# A minibinder against a bacterial PilZ domain-containing protein

Target, a bacterial PilZ domain-containing protein: MSKKHTFTAMIQDVSAGGAFVEIPFDVEKAFGEKRPKVKATFEGVPYRGILSRMGTENHILIVLKNIREQIGKSAGDTIKVTVELDTEPRILELPKELIKELKKDKIAKTFFDTLSYSHQREYVLWINEAKKEETRLKTCYENN

Starting design, a 72-residue minibinder: DDEAFRRFARRAARHFRDLAAGEISLEEFAAFVRENRGYKRDLFRFYITLIDEYGFDDELADEVLEIFDELR

The predicted pose of the binder on its target:
């Protein structure tokens, strides 16, 4: 398991209503990555996100509005934060209809499995936005 | 000035949404960002404020943040 870092940080806001905390240690040294994906807690509330620089010396971590509401904190408040490297793979959720069609057609399954995560995601999003069932089925067969 | 910003903001929101939906490529998104480098801080604020609404997964978010880093 990766080392967990615990610290306190002040919530800072942006003019559009978003918020973040600054990370008070050298993230690249601690995690070996420029933009590590992390599992974090804010006052014990879990969040999975990305540490990144925003033209600043320190990395930041976004503090979502629903999390701020859940912990009862706002910009200017200091909160307890934990972060650790998130090594769990991100899994693309496939529509049930796509799963069924790929089980029925091994050639289509093999083709789909050769696609990058990003290309698979593009197909999933396009299929999910299709309004007509015939269009969805035709699209699937044409791309196989 | 205010009209120019409002026009930019509408275009920015559309580009984030279209990227998340797969309607435009990363190259098209990057071109928009480069054309609007004077609004880089505002693009970042849109990102921070609306990331859940855009529906970015972590891999796409990483690509977007890399594009922002190139504009230093």
């Amino acid at each position: 398991m990766s080392k967990k870092h615990t610290f306190t940080a002040m919530i800072q806001d942006v003019s559009a209503g978003g918020a973040f905390v600054e990370i008070p240690f050298d993230v690249e040294k601690a995690f070996g990555e420029k933009r590590p994906k992390v599992k974090a807690t804010f006052e014990g509330v879990p969040y999975r996100g990305i540490l990144s620089r925003m033209g600043t010396e320190n990395h930041i971590l976004i503090v979502l509005k629903n999390i701020r509401e859940q912990i009862g904190k706002s910009a200017g408040d200091t909160i307890k934060v934990t972060v650790e490297l998130d090594t769990e793979p991100r899994i693309l959720e496939l529509p049930k209809e796509l799963i069924k069609e790929l089980k029925k057609d091994k050639i289509a399954k093999t083709f789909f499995d050769t696609l990058s995560y990003s290309h698979q995601r593009e197909y999933v999003l396009w299929i999910n936005e299709a309004k007509k069932e015939e269009t969805r089925l035709k699209t699937c067969y044409e791309n196989n | 000035d205010d009209e120019a910003f409002r026009r930019f903001a509408r275009r920015a929101a559309r580009h984030f949404r279209d990227l998340a939906a797969g309607e435009i490529s990363l190259e098209e998104f990057a071109a928009f960002v480069r054309e609007n480098r004077g609004y880089k801080r505002d693009l970042f604020r849109f990102y921070i404020t609306l990331i859940d609404e855009y529906g970015f997964d972590d891999e796409l978010a990483d690509e977007v943040l890399e594009i922002f880093d190139e504009l230093r």

The site combines a hydrophobic patch (target V14, F20, I50, M54, I60 and I62, mostly on strands) with a basic border (target R35, K37, R90 and R121). Initially, binder helix 3 lies on the patch, while the following loop and helix 4 present acidic residues to the border. All structures here are models, and every binding outcome is predicted from them, not measured. Each step modifies the best design so far, called the reference.

## Helix 3 and the surrounding contacts

Step 1. Carrying A21I/F56K, the binder is predicted to bind far more weakly than the reference. Binder A21 only grazes target L125 and E129, and binder F56 has no stable target contact. The variant cannot be placed reliably, and the contacts explain neither the loss nor which substitution causes it.

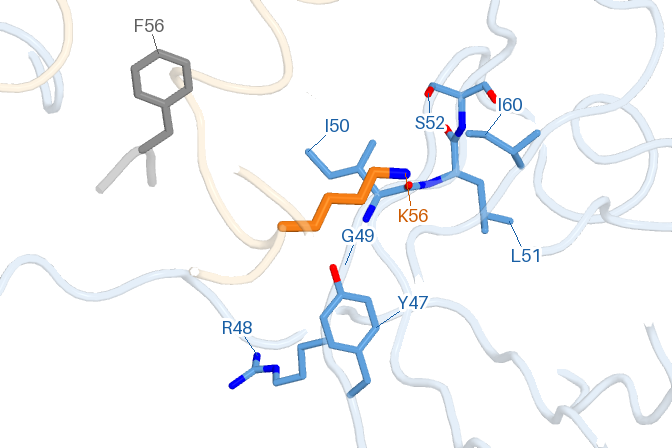
F56K overlaid on the reference pose near target R48, G49 and I50, with the old side chain gray, the new one orange and target residues blue. Dashes in these pictures mark polar contacts in a single prediction; the discussion ignores those that don't recur across predictions.

Step 2. Set against the reference, D57E/D58Q shows inferior predicted binding. Binder D57 and D58 originally form salt bridges with target R121 and R90, respectively, and the variant has no dependable pose. Lengthening one acid or neutralizing the other could disturb these pairings, but the effects are not separated.

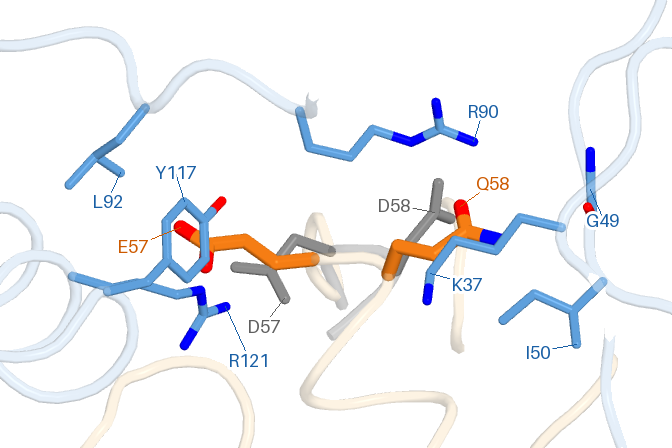
D57E/D58Q overlaid on the reference pose, with target K37, R90, Y117 and R121.

Step 3. F44I/I48L renders the binder far less potent in the prediction. In the reference, binder F44 rests on target M54, and binder I48 nestles among target V14, G18, I60 and I62. Both replacements are hydrophobic, yet no clear binding mode emerges, suggesting that shape matters on this patch.

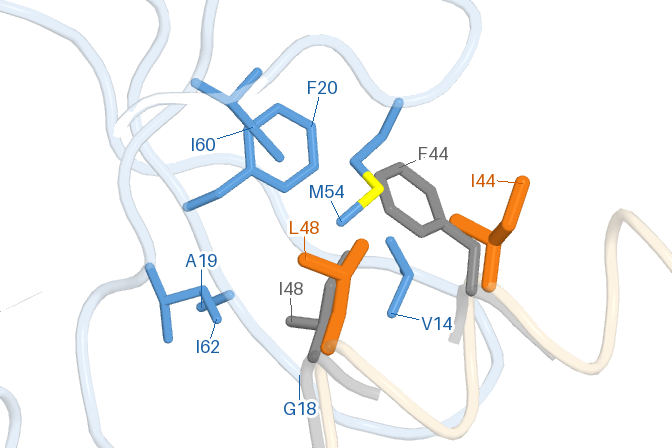
F44I/I48L with target V14, M54, I60 and I62.

Step 4. In the F44A variant, predicted recognition of the target is poorer than in the reference. Alanine removes the ring that covers target M54, and the binder's placement becomes uncertain. Aromatic rings pack well against methionine, and a methyl group probably cannot span the gap.

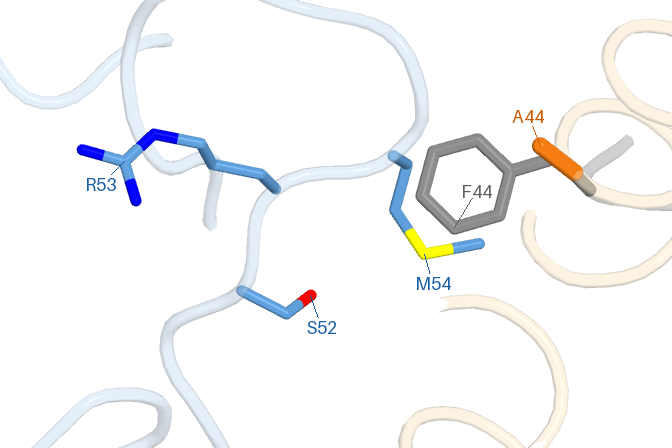
F44A with target S52, R53 and M54.

Step 5. With I48L alone, the binder is expected to be far weaker than the reference. No reliable pose remains, so this substitution could by itself account for step 3. Leucine matches isoleucine in size but branches one carbon farther out, which may fit poorly between target V14, G18, I60 and I62.

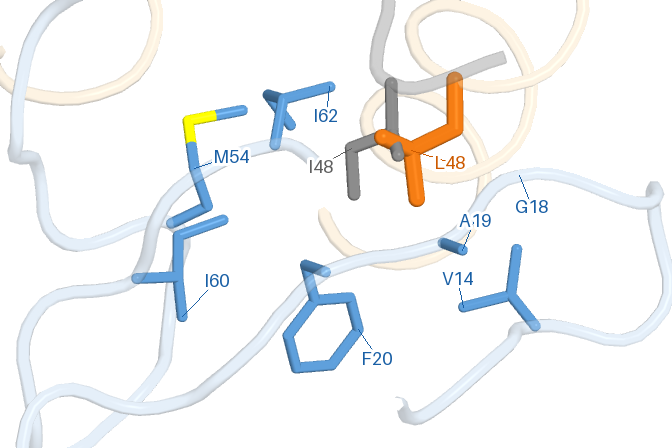
I48L with target V14, G18, F20, I60 and I62.

Step 6. Compared with the reference, L60W has far inferior computed binding. Binder L60, in helix 4, lies against target R121. Tryptophan can stack on arginine, but this variant finds no convincing placement, perhaps because the indole is too bulky here.

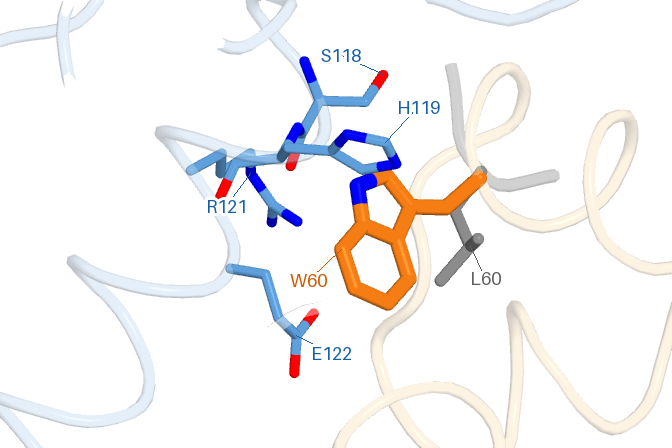
L60W with target S118, H119, R121 and E122.

Step 7. I51L makes the modelled binder much less potent. Binder I51, in helix 3, presses on target I62, whereas the leucine variant lacks a trustworthy pose. As at binder position 48, the patch appears sensitive to where the side chain branches.

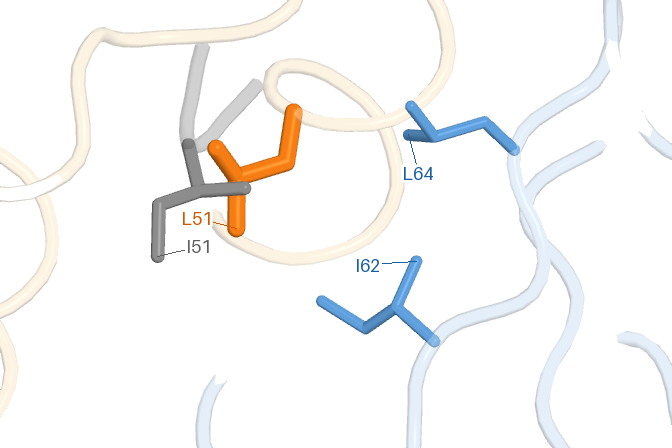
I51L with target I62 and L64.

Step 8. With D57P, predicted recognition is far poorer than in the reference. Proline cannot keep the salt bridge from binder D57 to target R121, and it also restricts the loop backbone. Either effect might explain why the complex is no longer well defined. The starting design remains the reference.

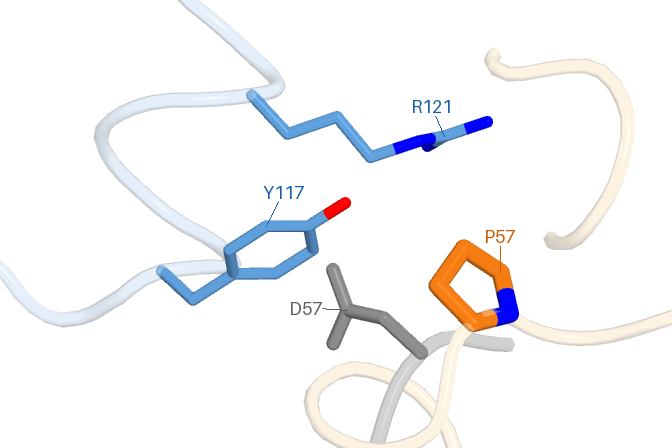
D57P with target Y117 and R121.

## The junction of helices 1 and 2

Step 9. Carrying A21S, the binder is predicted to bind more strongly, and it becomes the reference. Binder A21 brushes target L125 and E129, while serine brushes only L125. Elsewhere, binder E27 gains a hydrogen bond to target H119 and binder T49 meets target G17, while binder D69 loses its salt bridge to target K34. With so little direct contact, the benefit may be indirect.

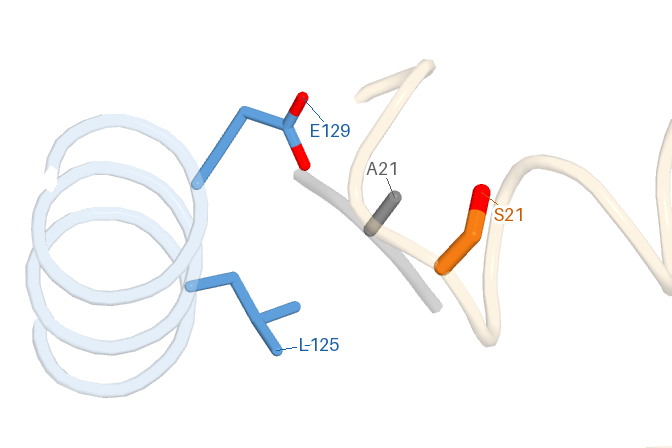
A21S with target L125 and E129.

Step 10. Against this reference, the computed binding of S25L is inferior. Binder S25, in a loop, lightly touches target E122, but leucine finds no lasting partner. The pose shifts, bringing binder D2 and R6 onto target A16 and breaking hydrogen bonds to target H119 and R121. The new arrangement apparently gives up more than it gains.

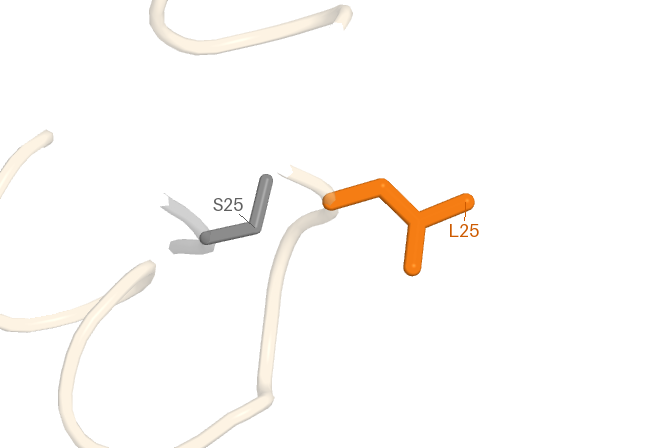
S25L, with the earlier binder overlaid on the new pose and no target residue near enough to draw.

Step 11. E27D leaves predicted potency about the same and is not kept. Binder E27 hydrogen-bonds to target H119 but sits near the like charge of target E122. The shorter aspartate withdraws from both, and binder D69 regains target K34, so the gains and losses may cancel.

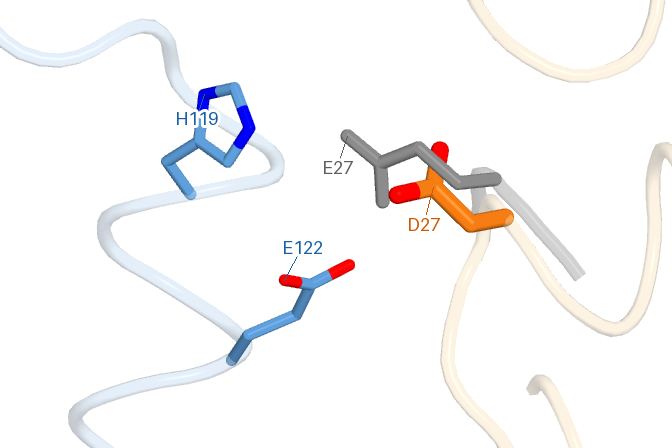
E27D with target H119 and E122.

## Helices 3 and 4 against the strands

Step 12. In the D58L variant, predicted recognition improves, and the substitution joins A21S in the reference. Binder position 58 trades its salt bridge with target R90 for packing against target K37, G49 and I50. Hydrogen bonds to target H119 and Y117 also disappear. Covering the isoleucine and the lysine's aliphatic stem plausibly outweighs polar contacts that compete with water.

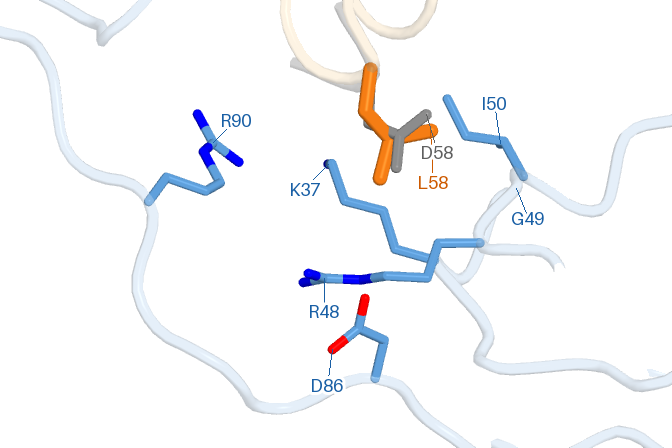
D58L with target K37, G49, I50 and R90.

Step 13. Carrying S21A/F44A, the binder is expected to be far weaker than the reference. Binder S21 has no persistent target contact at this stage, while binder F44 covers target M54 and G55. The variant has no reliable placement. Both substitutions may contribute, since one undoes step 9 and the other repeats step 4.

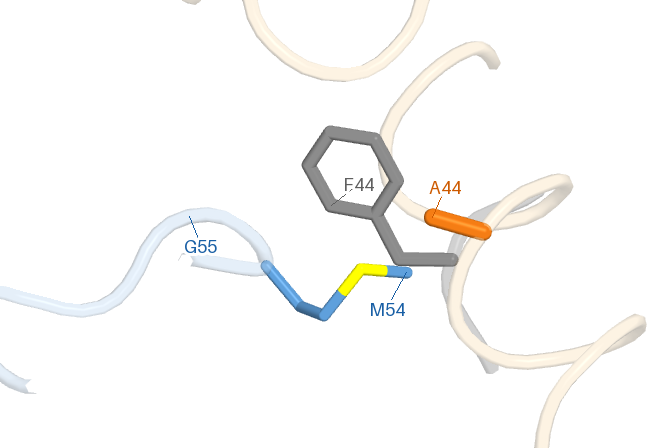
F44A overlaid on the reference pose, with target M54 and G55.

Step 14. Set beside the reference, R45L is essentially indistinguishable in predicted binding and is not adopted. Binder R45 leans on target V14, which leucine scarcely reaches. Nearby, binder F44 gains target S52 and I60, while binder Y47 and L65 lose target M54. The arginine's charge seems dispensable.

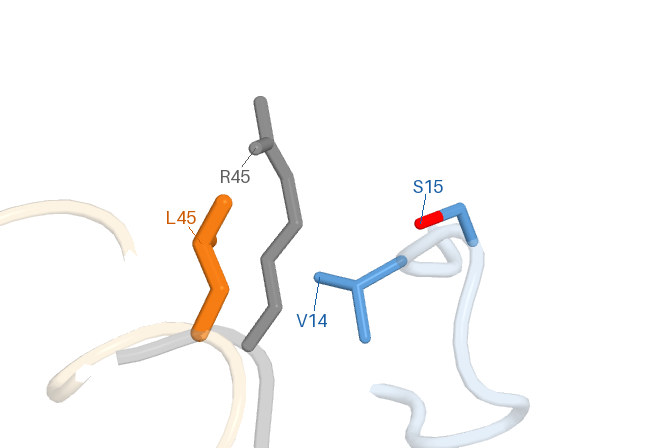
R45L with target V14 and S15.

Step 15. T49Y lowers the binder's computed potency. Binder T49 touches target A16 and hydrogen-bonds to the backbone of target G18. Tyrosine lies over target A16 and G17 without that bond, and binder R45 leaves target V14. The tyrosine hydroxyl probably extends too far to replace threonine's.

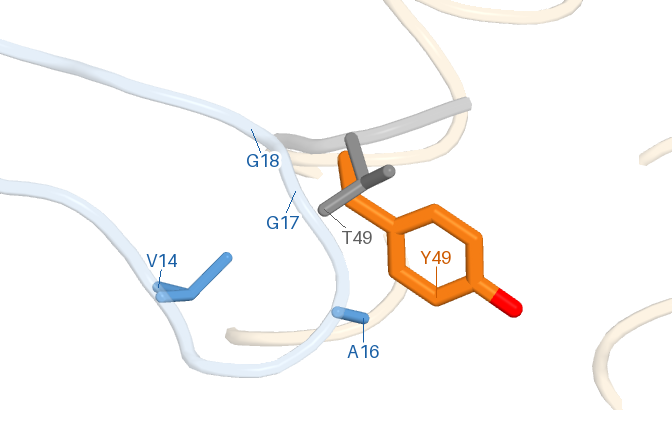
T49Y with target V14, A16, G17 and G18.

Step 16. In the R45L/T49S variant, modelled recognition is poorer than in the reference. Binder L45 and S49 still contact target V14 and A16, respectively, but the bond to target G18 is gone. Because R45L alone is neutral, T49S is the likelier cause. Threonine's methyl group may help aim the hydroxyl at the target backbone.

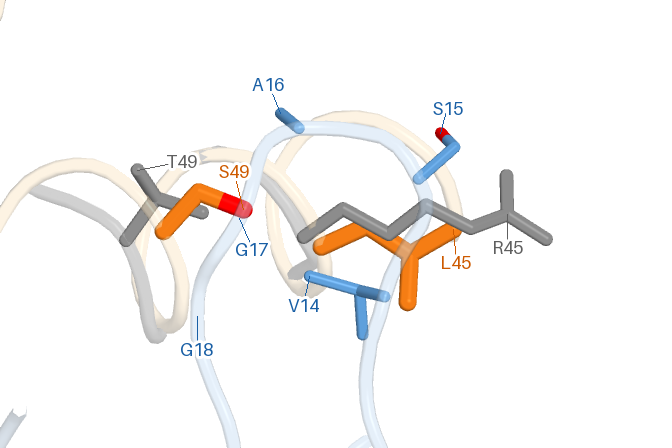
R45L/T49S with target V14, A16 and G18.

## The loops and the target's polar border

Step 17. With S25T/F46D, the binder is predicted to be stronger, and both substitutions enter the reference. Binder T25 skims target E122 just as serine does, and binder position 46 has no stable target contact before or after. The neighboring binder L26 now rests against target H119. A subtle loop adjustment is possible, but neither substitution can be credited alone.

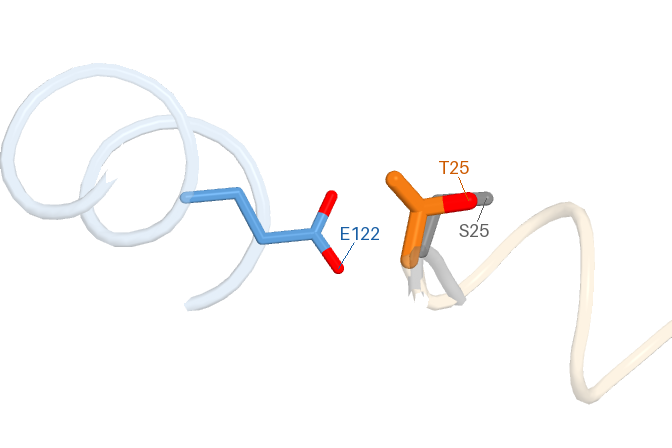
S25T with target E122.

Step 18. Compared with that reference, T49S/D57E has far inferior predicted binding. Binder S49 lacks the bond to target G18 and hardly reaches target A16. Binder E57 leaves target R121 for a hydrogen bond to target Y47 and contact with target I62. The pose shifts, and binder L26 separates from target S118 and E122. New salt bridges to target R68 and K34 apparently do not compensate, and each substitution's share is unresolved.

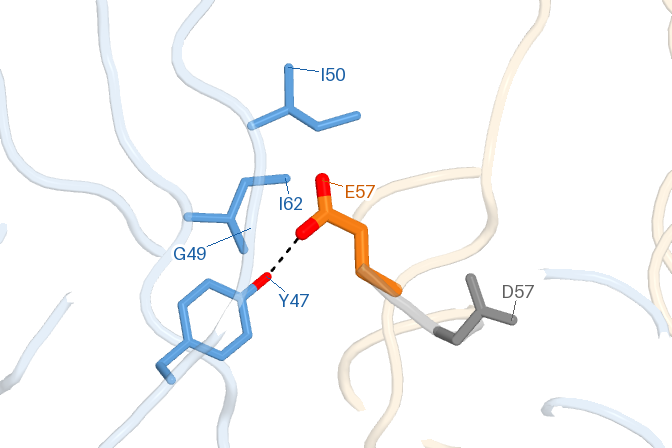
D57E with target Y47, G49, I50 and I62, the earlier binder overlaid on the new pose.

Step 19. A61R renders the binder far less potent in the model. Binder A61, in helix 4, just reaches target I50. Arginine adds a hydrogen bond to the backbone of target R48, but binder L26 loses its packing against target H119 and E122, and binder F44 loses target G55. Accommodating the long side chain probably unsettles the wider interface, and its charge may suit the basic border poorly.

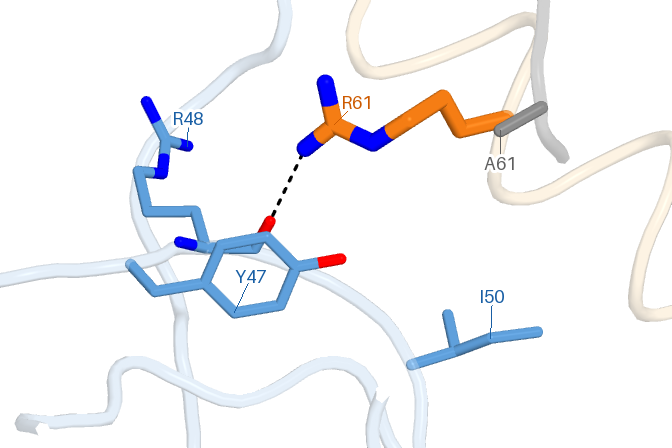
A61R with target Y47, R48 and I50.

## The interface as a whole

The best design carries A21S/S25T/F46D/D58L. It is predicted to bind far better than the starting design, and its interface is modelled with confidence.

Final sequence: DDEAFRRFARRAARHFRDLASGEITLEEFAAFVRENRGYKRDLFRDYITLIDEYGFDLELADEVLEIFDELR

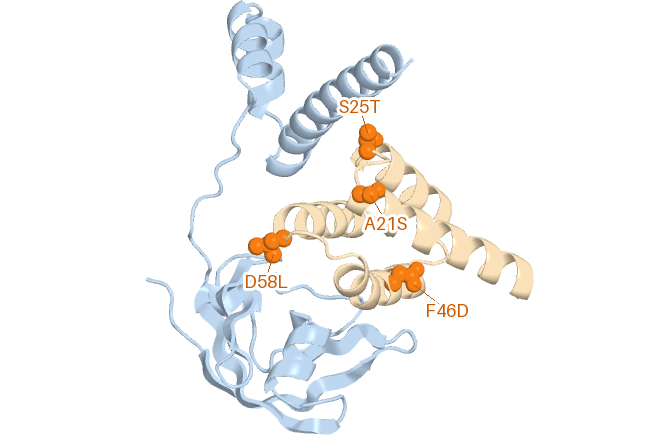
The final complex, with the target pale blue, the binder pale orange and side chains that differ from the start as orange spheres.

The predictions favor a closely fitted helix 3. At its center are an aromatic binder F44 over target M54 and G55, binder I48 among target V14, F20 and I60, and binder I51 on target I62. Threonine is preferred at binder position 49, where it bonds to the backbone of target G18.

Around this core, the favored design pairs acids with the basic border: binder D57 with target R121, binder E59 with target R90, and binder D62, E66 and D69 with target R35, although only D57 among these is probed by substitution. Binder position 58 does better as leucine, joining binder L65 on target I50. At the edge, the models favor binder S21 and the T25/D46 pair, with binder L26 against target H119.

The predictions argue against leucine at binder positions 25, 48 and 51, alanine at 44, serine or tyrosine at 49, proline at 57, tryptophan at 60 and arginine at 61. Glutamate at 57 is also suspect, though it appears only in pairs. On this target, even a conservative substitution in the core can cost a great deal of predicted binding.